# A minibinder against a Mor transcription activator domain

The starting design is a helical minibinder of 74 residues. It lies across the strands of its target, a Mor transcription activator domain-containing protein from Alphaproteobacteria.

Target sequence: MSEQLSHDLIALLGDGAFIALVEAFGGTRVYIPVTPDADHEIAAAIGTDMAHRLGQRYAPAVLRIPLARAFRARHYRAKGLSNAQIARALGITESGVDKLFARMDDKPVKGSAQLSLDI

Starting binder: MSREELIDRLMPEIAREYIEMEDREEAAERARLEAESGNPEAPLEELDEELVGIDEGFPEYMRRRLPELLRAAQ

Folding the sequences together gives this model.
């Protein structure tokens, strides 16, 4: 599985449309037609402009839409949601949310050195 | 109708066939894994899985299935 494709999709759609896509279809397979019309399920979820972008880039294809829990958790946190609200949105426990954020803080971005500077 | 128009009508049906097959296989595999899970770490592993992906099985399925349907339309 390629994380580069996830980054490409976010770059193609932007954060908002990507969130709408994964909220609507996360964990499922979706057919991307060459010319999605306004009645197509993807257009209903993310708008016709963004659905057309998917078609131009990928069609004809079946995409496996990720759950994108780490990305969604970060997005919801930035909007001010509590860990309890994030857990409900993701369908996981609050301890699961804590673990998601702990793993992000431990990624190779020099988080420990950065944390000591952010006192 | 033109060949292109026929293909456009057939492609959503081919995709539906493929998705139904793959969803059924995946549900069966998930049920097997859940039945085998006594591991408290299994929910944590599920939390780590997040990838956007092109389903690479679909092009091969389409390549085999589309000619069959085009021939049947004669």
């Amino acid at each position: 599985m390629s994380e580069q494709l996830s980054h490409d999709l976010i770059a193609l759609l932007g954060d908002g449309a990507f969130i709408a896509l994964v909220e609507a279809f996360g964990g499922t397979r979706v057919y991307i037609p060459v010319t999605p019309d306004a009645d197509h399920e993807i257009a209903a979820a993310i708008g016709t402009d963004m659905a057309h972008r998917l078609g131009q880039r990928y069609a004809p294809a079946v995409l496996r839409i990720p759950l994108a829990r780490a990305f969604r958790a970060r997005h919801y946190r930035a909007k001010g949601l509590s860990n309890a609200q994030i857990a409900r949105a993701l369908g996981i426990t609050e301890s699961g949310v804590d673990k998601l954020f702990a793993r992000m803080d431990d990624k190779p971005v020099k988080g420990s050195a950065q944390l000591s500077l952010d006192i | 109708m033109s060949r292109e128009e026929l293909i456009d009508r057939l492609m959503p049906e081919i995709a539906r066939e493929y998705i139904e097959m793959e969803d059924r296989e995946e549900a069966a595999e998930r049920a097997r894994l859940e039945a085998e899970s006594g591991n408290p770490e299994a929910p944590l592993e599920e939390l780590d899985e997040e990838l956007v992906g092109i389903d690479e099985g679909f092009p091969e399925y389409m390549r085999r299935r589309l000619p069959e349907l085009l021939r049947a339309a004669q």

On binder helix 1, Met11 meets target Pro60, Ala15 meets Tyr31, and Ile19 covers Arg29, Val30 and Val62, while nearby acidic residues pair with target arginines. The binder loop after helix 2 forms backbone hydrogen bonds with a target strand, and helix 3 adds an aromatic contact.

All structures and outcomes here are computed, with each effect judged at a predicted interface rather than measured. Each variant makes one substitution in the baseline, the best design so far.

## Around the target's arginines

What happens on changing binder leucine 51 to histidine? In helix 2, Leu51 only grazes target Arg64. The substitution is predicted to be neutral. The pose shifts, but His51 makes similarly faint contact, so probably neither side chain contributes much.

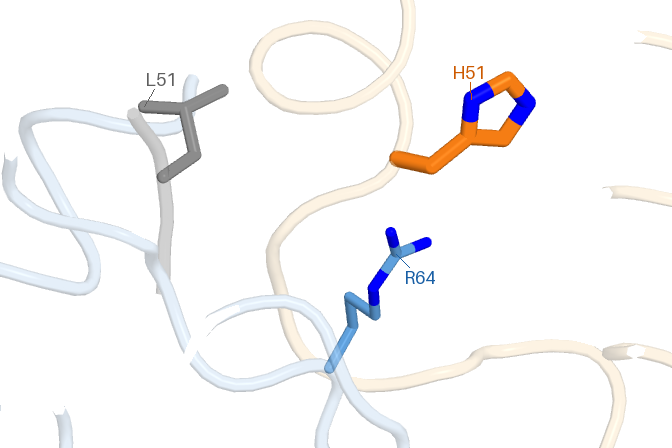
Leucine 51 to histidine beside target Arg64, with the old side chain gray, the new one orange and the target blue. Each close-up shows one of several predicted models, with close polar atoms joined by dashes; only those that persist from model to model count as bonds in the text.

Does changing binder glutamate 22 to isoleucine matter? Glu22, in helix 1, lies against target Arg29 and forms a salt bridge with it. Computed binding holds steady. Ile22 keeps the packing without the charge, which may be dispensable because binder Asp23 and Glu26 also pair with Arg29.

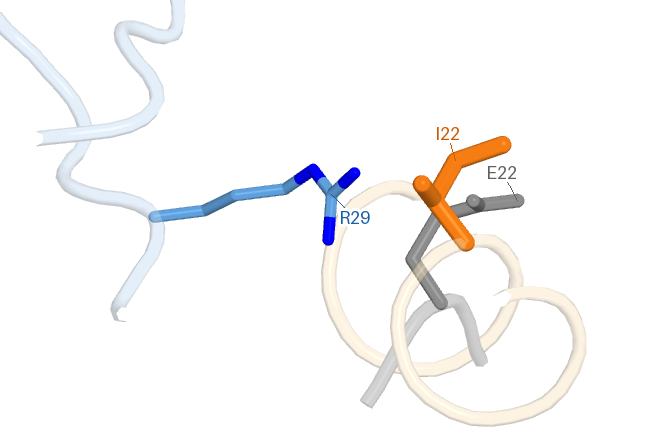
Glutamate 22 to isoleucine, with target Arg29.

What about binder leucine 44 to phenylalanine? This helix 2 leucine has no consistent contact with the target. The predicted effect is neutral. Phe44 finds no partner either, so its larger surface apparently goes unused.

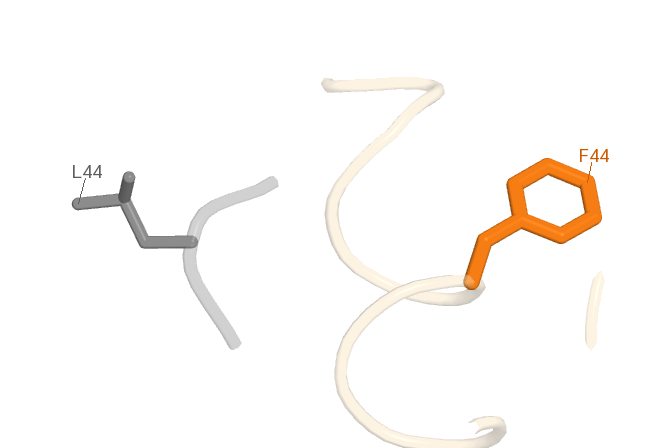
Leucine 44 to phenylalanine, with no target residue close enough to draw.

How does binder leucine 51 to tyrosine fare? The leucine, again, just brushes target Arg64. Computed binding stays about level. Tyr51 does rest against Arg64, as aromatic rings often do with arginine, but this contact seems to add little.

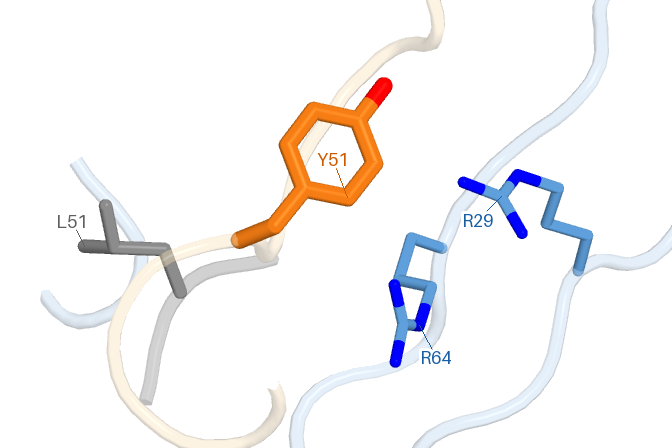
Leucine 51 to tyrosine, near target Arg29 and Arg64.

What follows from changing binder glycine 53 to tryptophan? In the loop, the Gly53 backbone hydrogen-bonds to that of target Arg64. This variant is predicted to be neutral. Trp53 keeps the bond and leans on Arg64, while binder Leu51 reaches target Ser2. The backbone pairing may matter more here than the side chain.

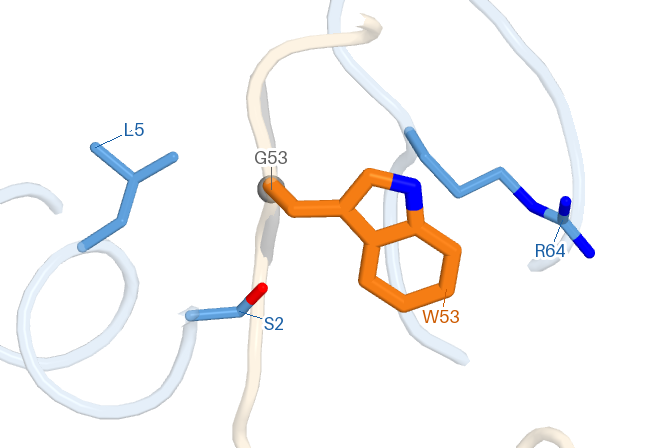
Glycine 53 to tryptophan, with target Ser2, Leu5 and Arg64.

And binder glutamate 50 to tryptophan? Glu50, in helix 2, has no regular partner on the target. Computed binding is essentially unchanged. Trp50 also lacks one, which probably explains why trading a charge for a large ring matters so little.

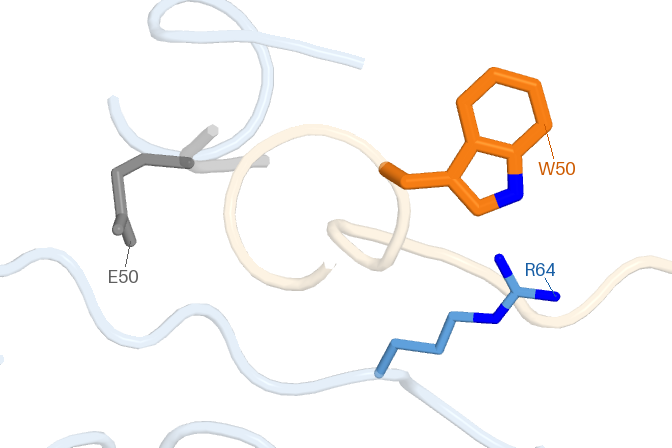
Glutamate 50 to tryptophan, with target Arg64.

What is the effect of binder leucine 47 to glycine? From helix 2, Leu47 lightly touches target Arg69. The prediction is neutral, leaving the starting design as the baseline. Gly47 makes no lasting contact, and binder Arg30 no longer sits near the like charge of target Arg64. Reduced repulsion could offset glycine's usual cost to a helix, or both effects could be small.

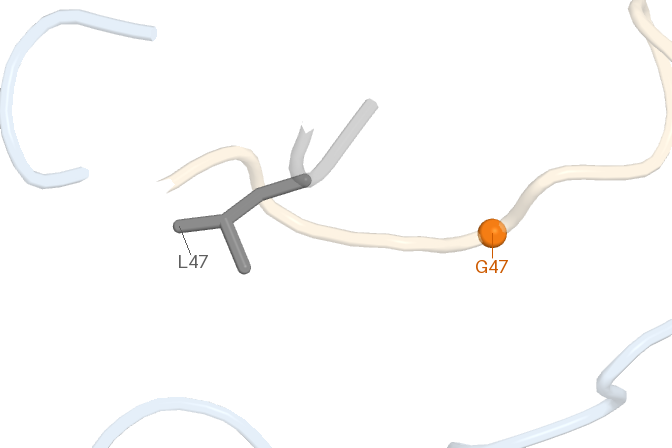
Leucine 47 to glycine, with no target residue in drawing range.

## Facing target Tyr31 and Arg69

What does changing binder proline 12 to alanine do? Pro12, in helix 1, scarcely reaches target Tyr31. Computed binding goes up, and this variant becomes the baseline. Ala12 now sits against Tyr31. Alanine also supplies the backbone amide hydrogen that proline lacks, so a more regular helix may help it settle onto the ring.

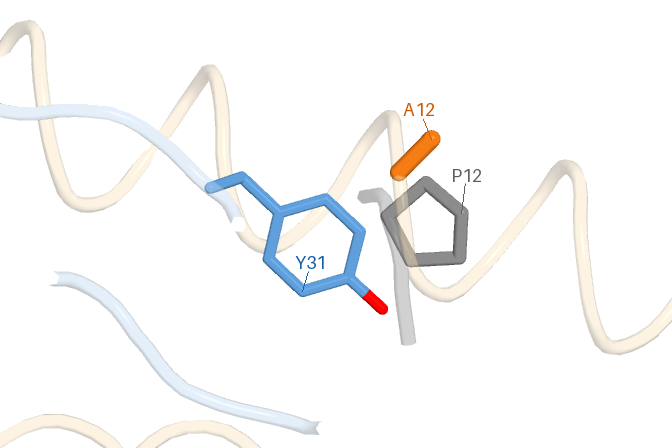
Proline 12 to alanine, beside target Tyr31.

With Ala12 carried forward, how does binder aspartate 48 to tyrosine fare? In this baseline, Asp48 of helix 2 rests against target Arg69 and forms a salt bridge with it. The substitution is predicted to be strongly deleterious and is dropped. The variant cannot be placed reliably on the target, so its contacts are unknown. Lost charge pairing, added bulk or both may be responsible.

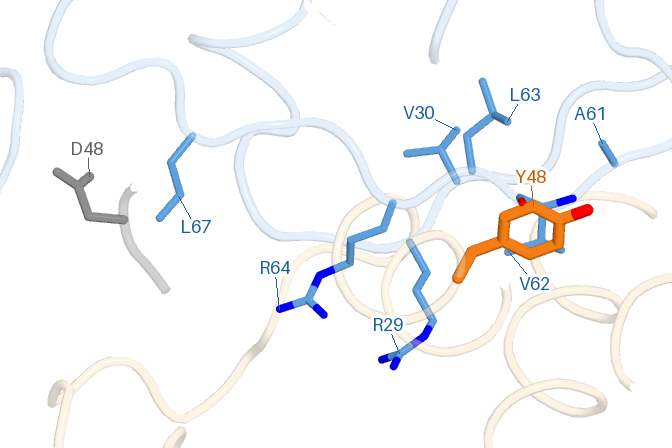
Aspartate 48 to tyrosine, overlaid on the earlier pose, with target residues including Arg29, Arg64 and Leu67.

What about binder phenylalanine 58 to tryptophan? From helix 3, Phe58 nestles against target Tyr31, Ala61 and Val62. Computed binding goes down, so phenylalanine stays. Trp58 touches the same residues, and binder Glu22 gains a salt bridge to target Arg29 relative to this baseline. These contacts do not explain the decline, though the larger ring may fit less comfortably.

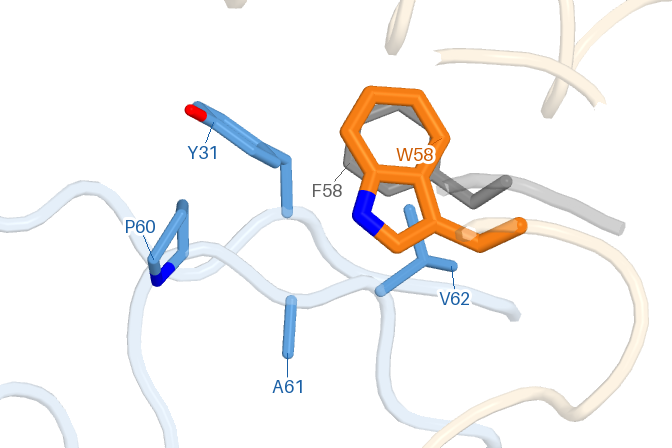
Phenylalanine 58 to tryptophan, among target Tyr31, Pro60, Ala61 and Val62.

## Along binder helices 1 and 2

Does changing binder leucine 33 to isoleucine have an effect? Leu33, in helix 1, makes no sustained target contact. The swap is predicted to be neutral. Ile33 likewise stays off the interface, and the fold presumably accommodates either isomer.

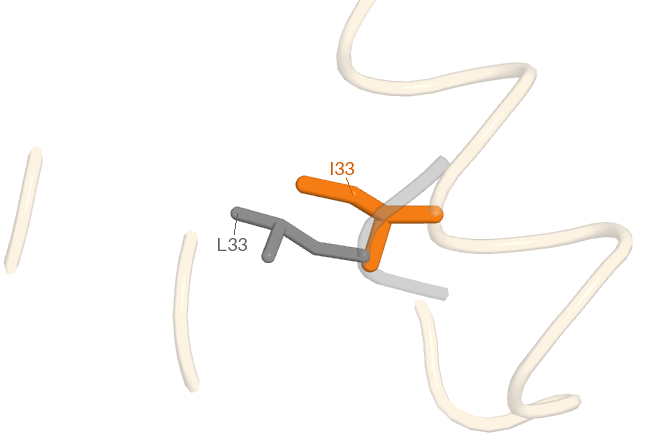
Leucine 33 to isoleucine, with no target residue near enough to show.

What comes of binder glutamate 50 to aspartate? Glu50 still has no regular target partner. Computed binding hardly moves. Asp50 gains none, which, together with the tryptophan variant, suggests a tolerant position.

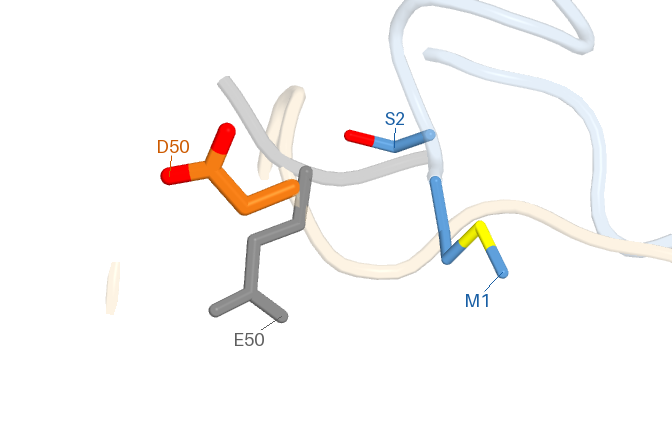
Glutamate 50 to aspartate, with target Met1 and Ser2.

How does binder glutamate 26 to aspartate compare? From helix 1, Glu26 forms salt bridges with target Arg29 and Arg64. The predicted outcome is neutral. The shorter Asp26 keeps Arg29 but loses Arg64, while binder Glu22 picks up a bridge to Arg29. Neighboring acids may compensate for one another.

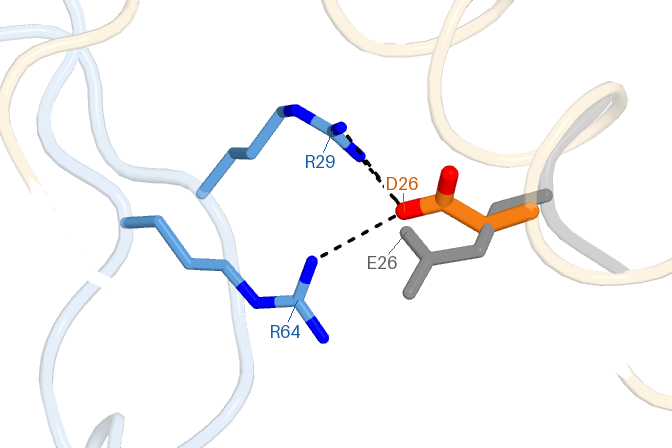
Glutamate 26 to aspartate, with target Arg29 and Arg64.

And binder glutamate 49 to aspartate? Glu49, in helix 2, only skims target Arg103. Computed binding remains much the same. Asp49 grazes target Pro66 instead, while binder Leu44 meets target Arg69 and binder Val52 meets target Leu5. These additions apparently bring little net benefit.

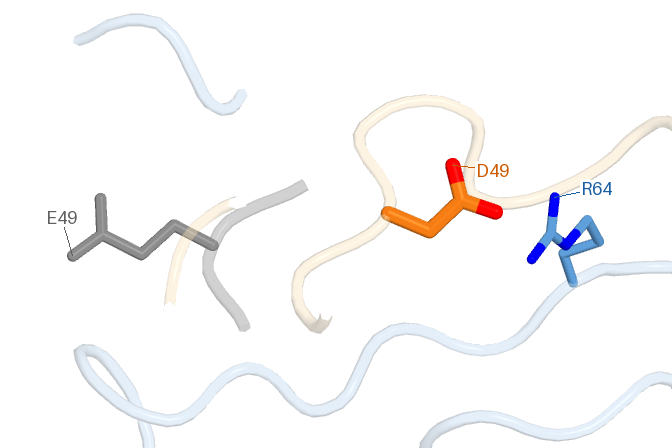
Glutamate 49 to aspartate, with target Arg64.

## The binder loop and the helix before it

What happens on changing binder valine 52 to tryptophan? In the current baseline, this loop valine lies against target Arg64, and their backbones are hydrogen-bonded. The substitution is predicted to be neutral. Trp52 contacts target Ser2 and Leu5 instead, and binder Asp48 reaches target Leu67, so gains and losses may cancel.

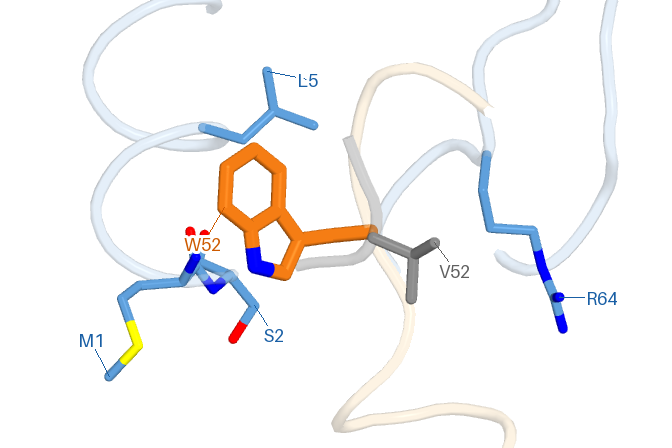
Valine 52 to tryptophan, with target Met1, Ser2, Leu5 and Arg64.

What about binder valine 52 to tyrosine? Val52 starts with the same packing and backbone bond to target Arg64. Computed binding shows no clear change. Tyr52 spreads across target Ser2, Gly27, Arg64, Pro66 and Leu67 but lacks the backbone bond. As with tryptophan, the new packing may merely replace what is lost.

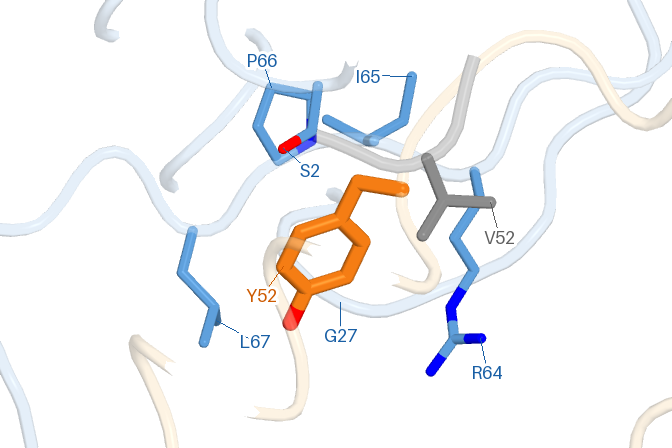
Valine 52 to tyrosine, among target Ser2, Gly27, Arg64, Ile65, Pro66 and Leu67.

What does changing binder proline 43 to alanine do? Pro43, in helix 2, has no consistent target contact. The substitution is predicted to be strongly beneficial and joins the baseline. Ala43 also stays off the target, but packing appears between binder Asp48 and target Leu67, binder Leu51 and target Arg64, and binder Val52 and target Leu5. Binder Asp55 loses its salt bridge to target Arg29. The effect is probably indirect: without proline, helix 2 may seat itself and the following loop better.

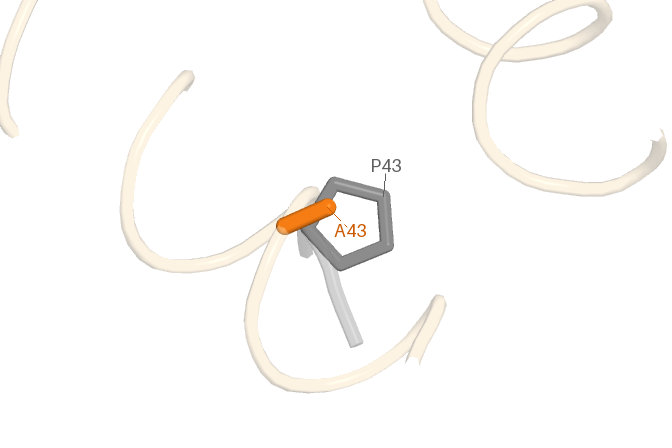
Proline 43 to alanine, with no target residue close enough to draw.

## The whole interface

The best design overall combines proline 12 to alanine with proline 43 to alanine, and its computed binding is far above that of the start.

Final binder: MSREELIDRLMAEIAREYIEMEDREEAAERARLEAESGNPEAALEELDEELVGIDEGFPEYMRRRLPELLRAAQ

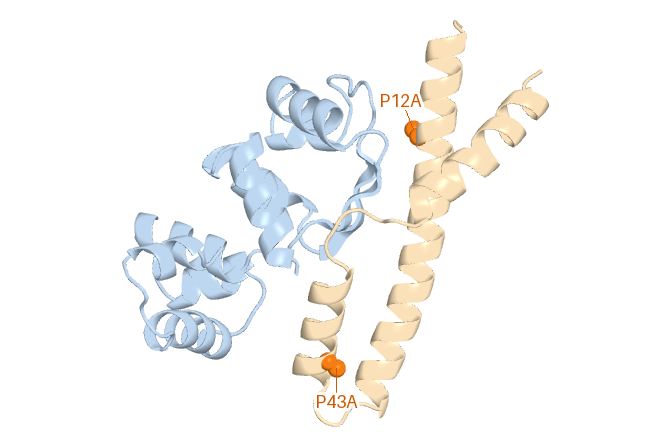
The final complex, with the target pale blue, the binder pale orange and the substituted Ala12 and Ala43 side chains as orange spheres.

The predictions favor a binder that covers the target's strands and their surroundings with nonpolar side chains. Binder Met11 meets target Pro60, the small Ala15 fits against Tyr31, and Ile19 covers Arg29, Val30 and Val62. Binder Ile54 lies against target Tyr58 and Leu63, while binder Phe58 occupies the patch at target Tyr31, Ala61 and Val62. Of these, only position 58 is varied, and there phenylalanine is preferred to tryptophan. The other roles rest on the modelled structure alone.

In the loop, binder Gly53 and Asp55 pair through their backbones with target Arg64 and Val62. Acidic side chains complement the target's arginines: binder Asp23 and Glu26 pair with Arg29, and binder Glu26 and Asp48 with Arg64, which replaces Arg69 as Asp48's partner in the final model. The charge at binder position 22 appears dispensable, whereas the predictions favor keeping the small acid at 48 and avoiding tyrosine there.

The predictions also favor alanine over proline at binder helix positions 12 and 43, even though the latter stays off the target. Larger aromatic residues at binder positions 44 and 50 through 53 bring no clear computed gain, even where they add contacts. This target seems to reward well-formed helices that position the existing side chains more than it rewards extra bulk.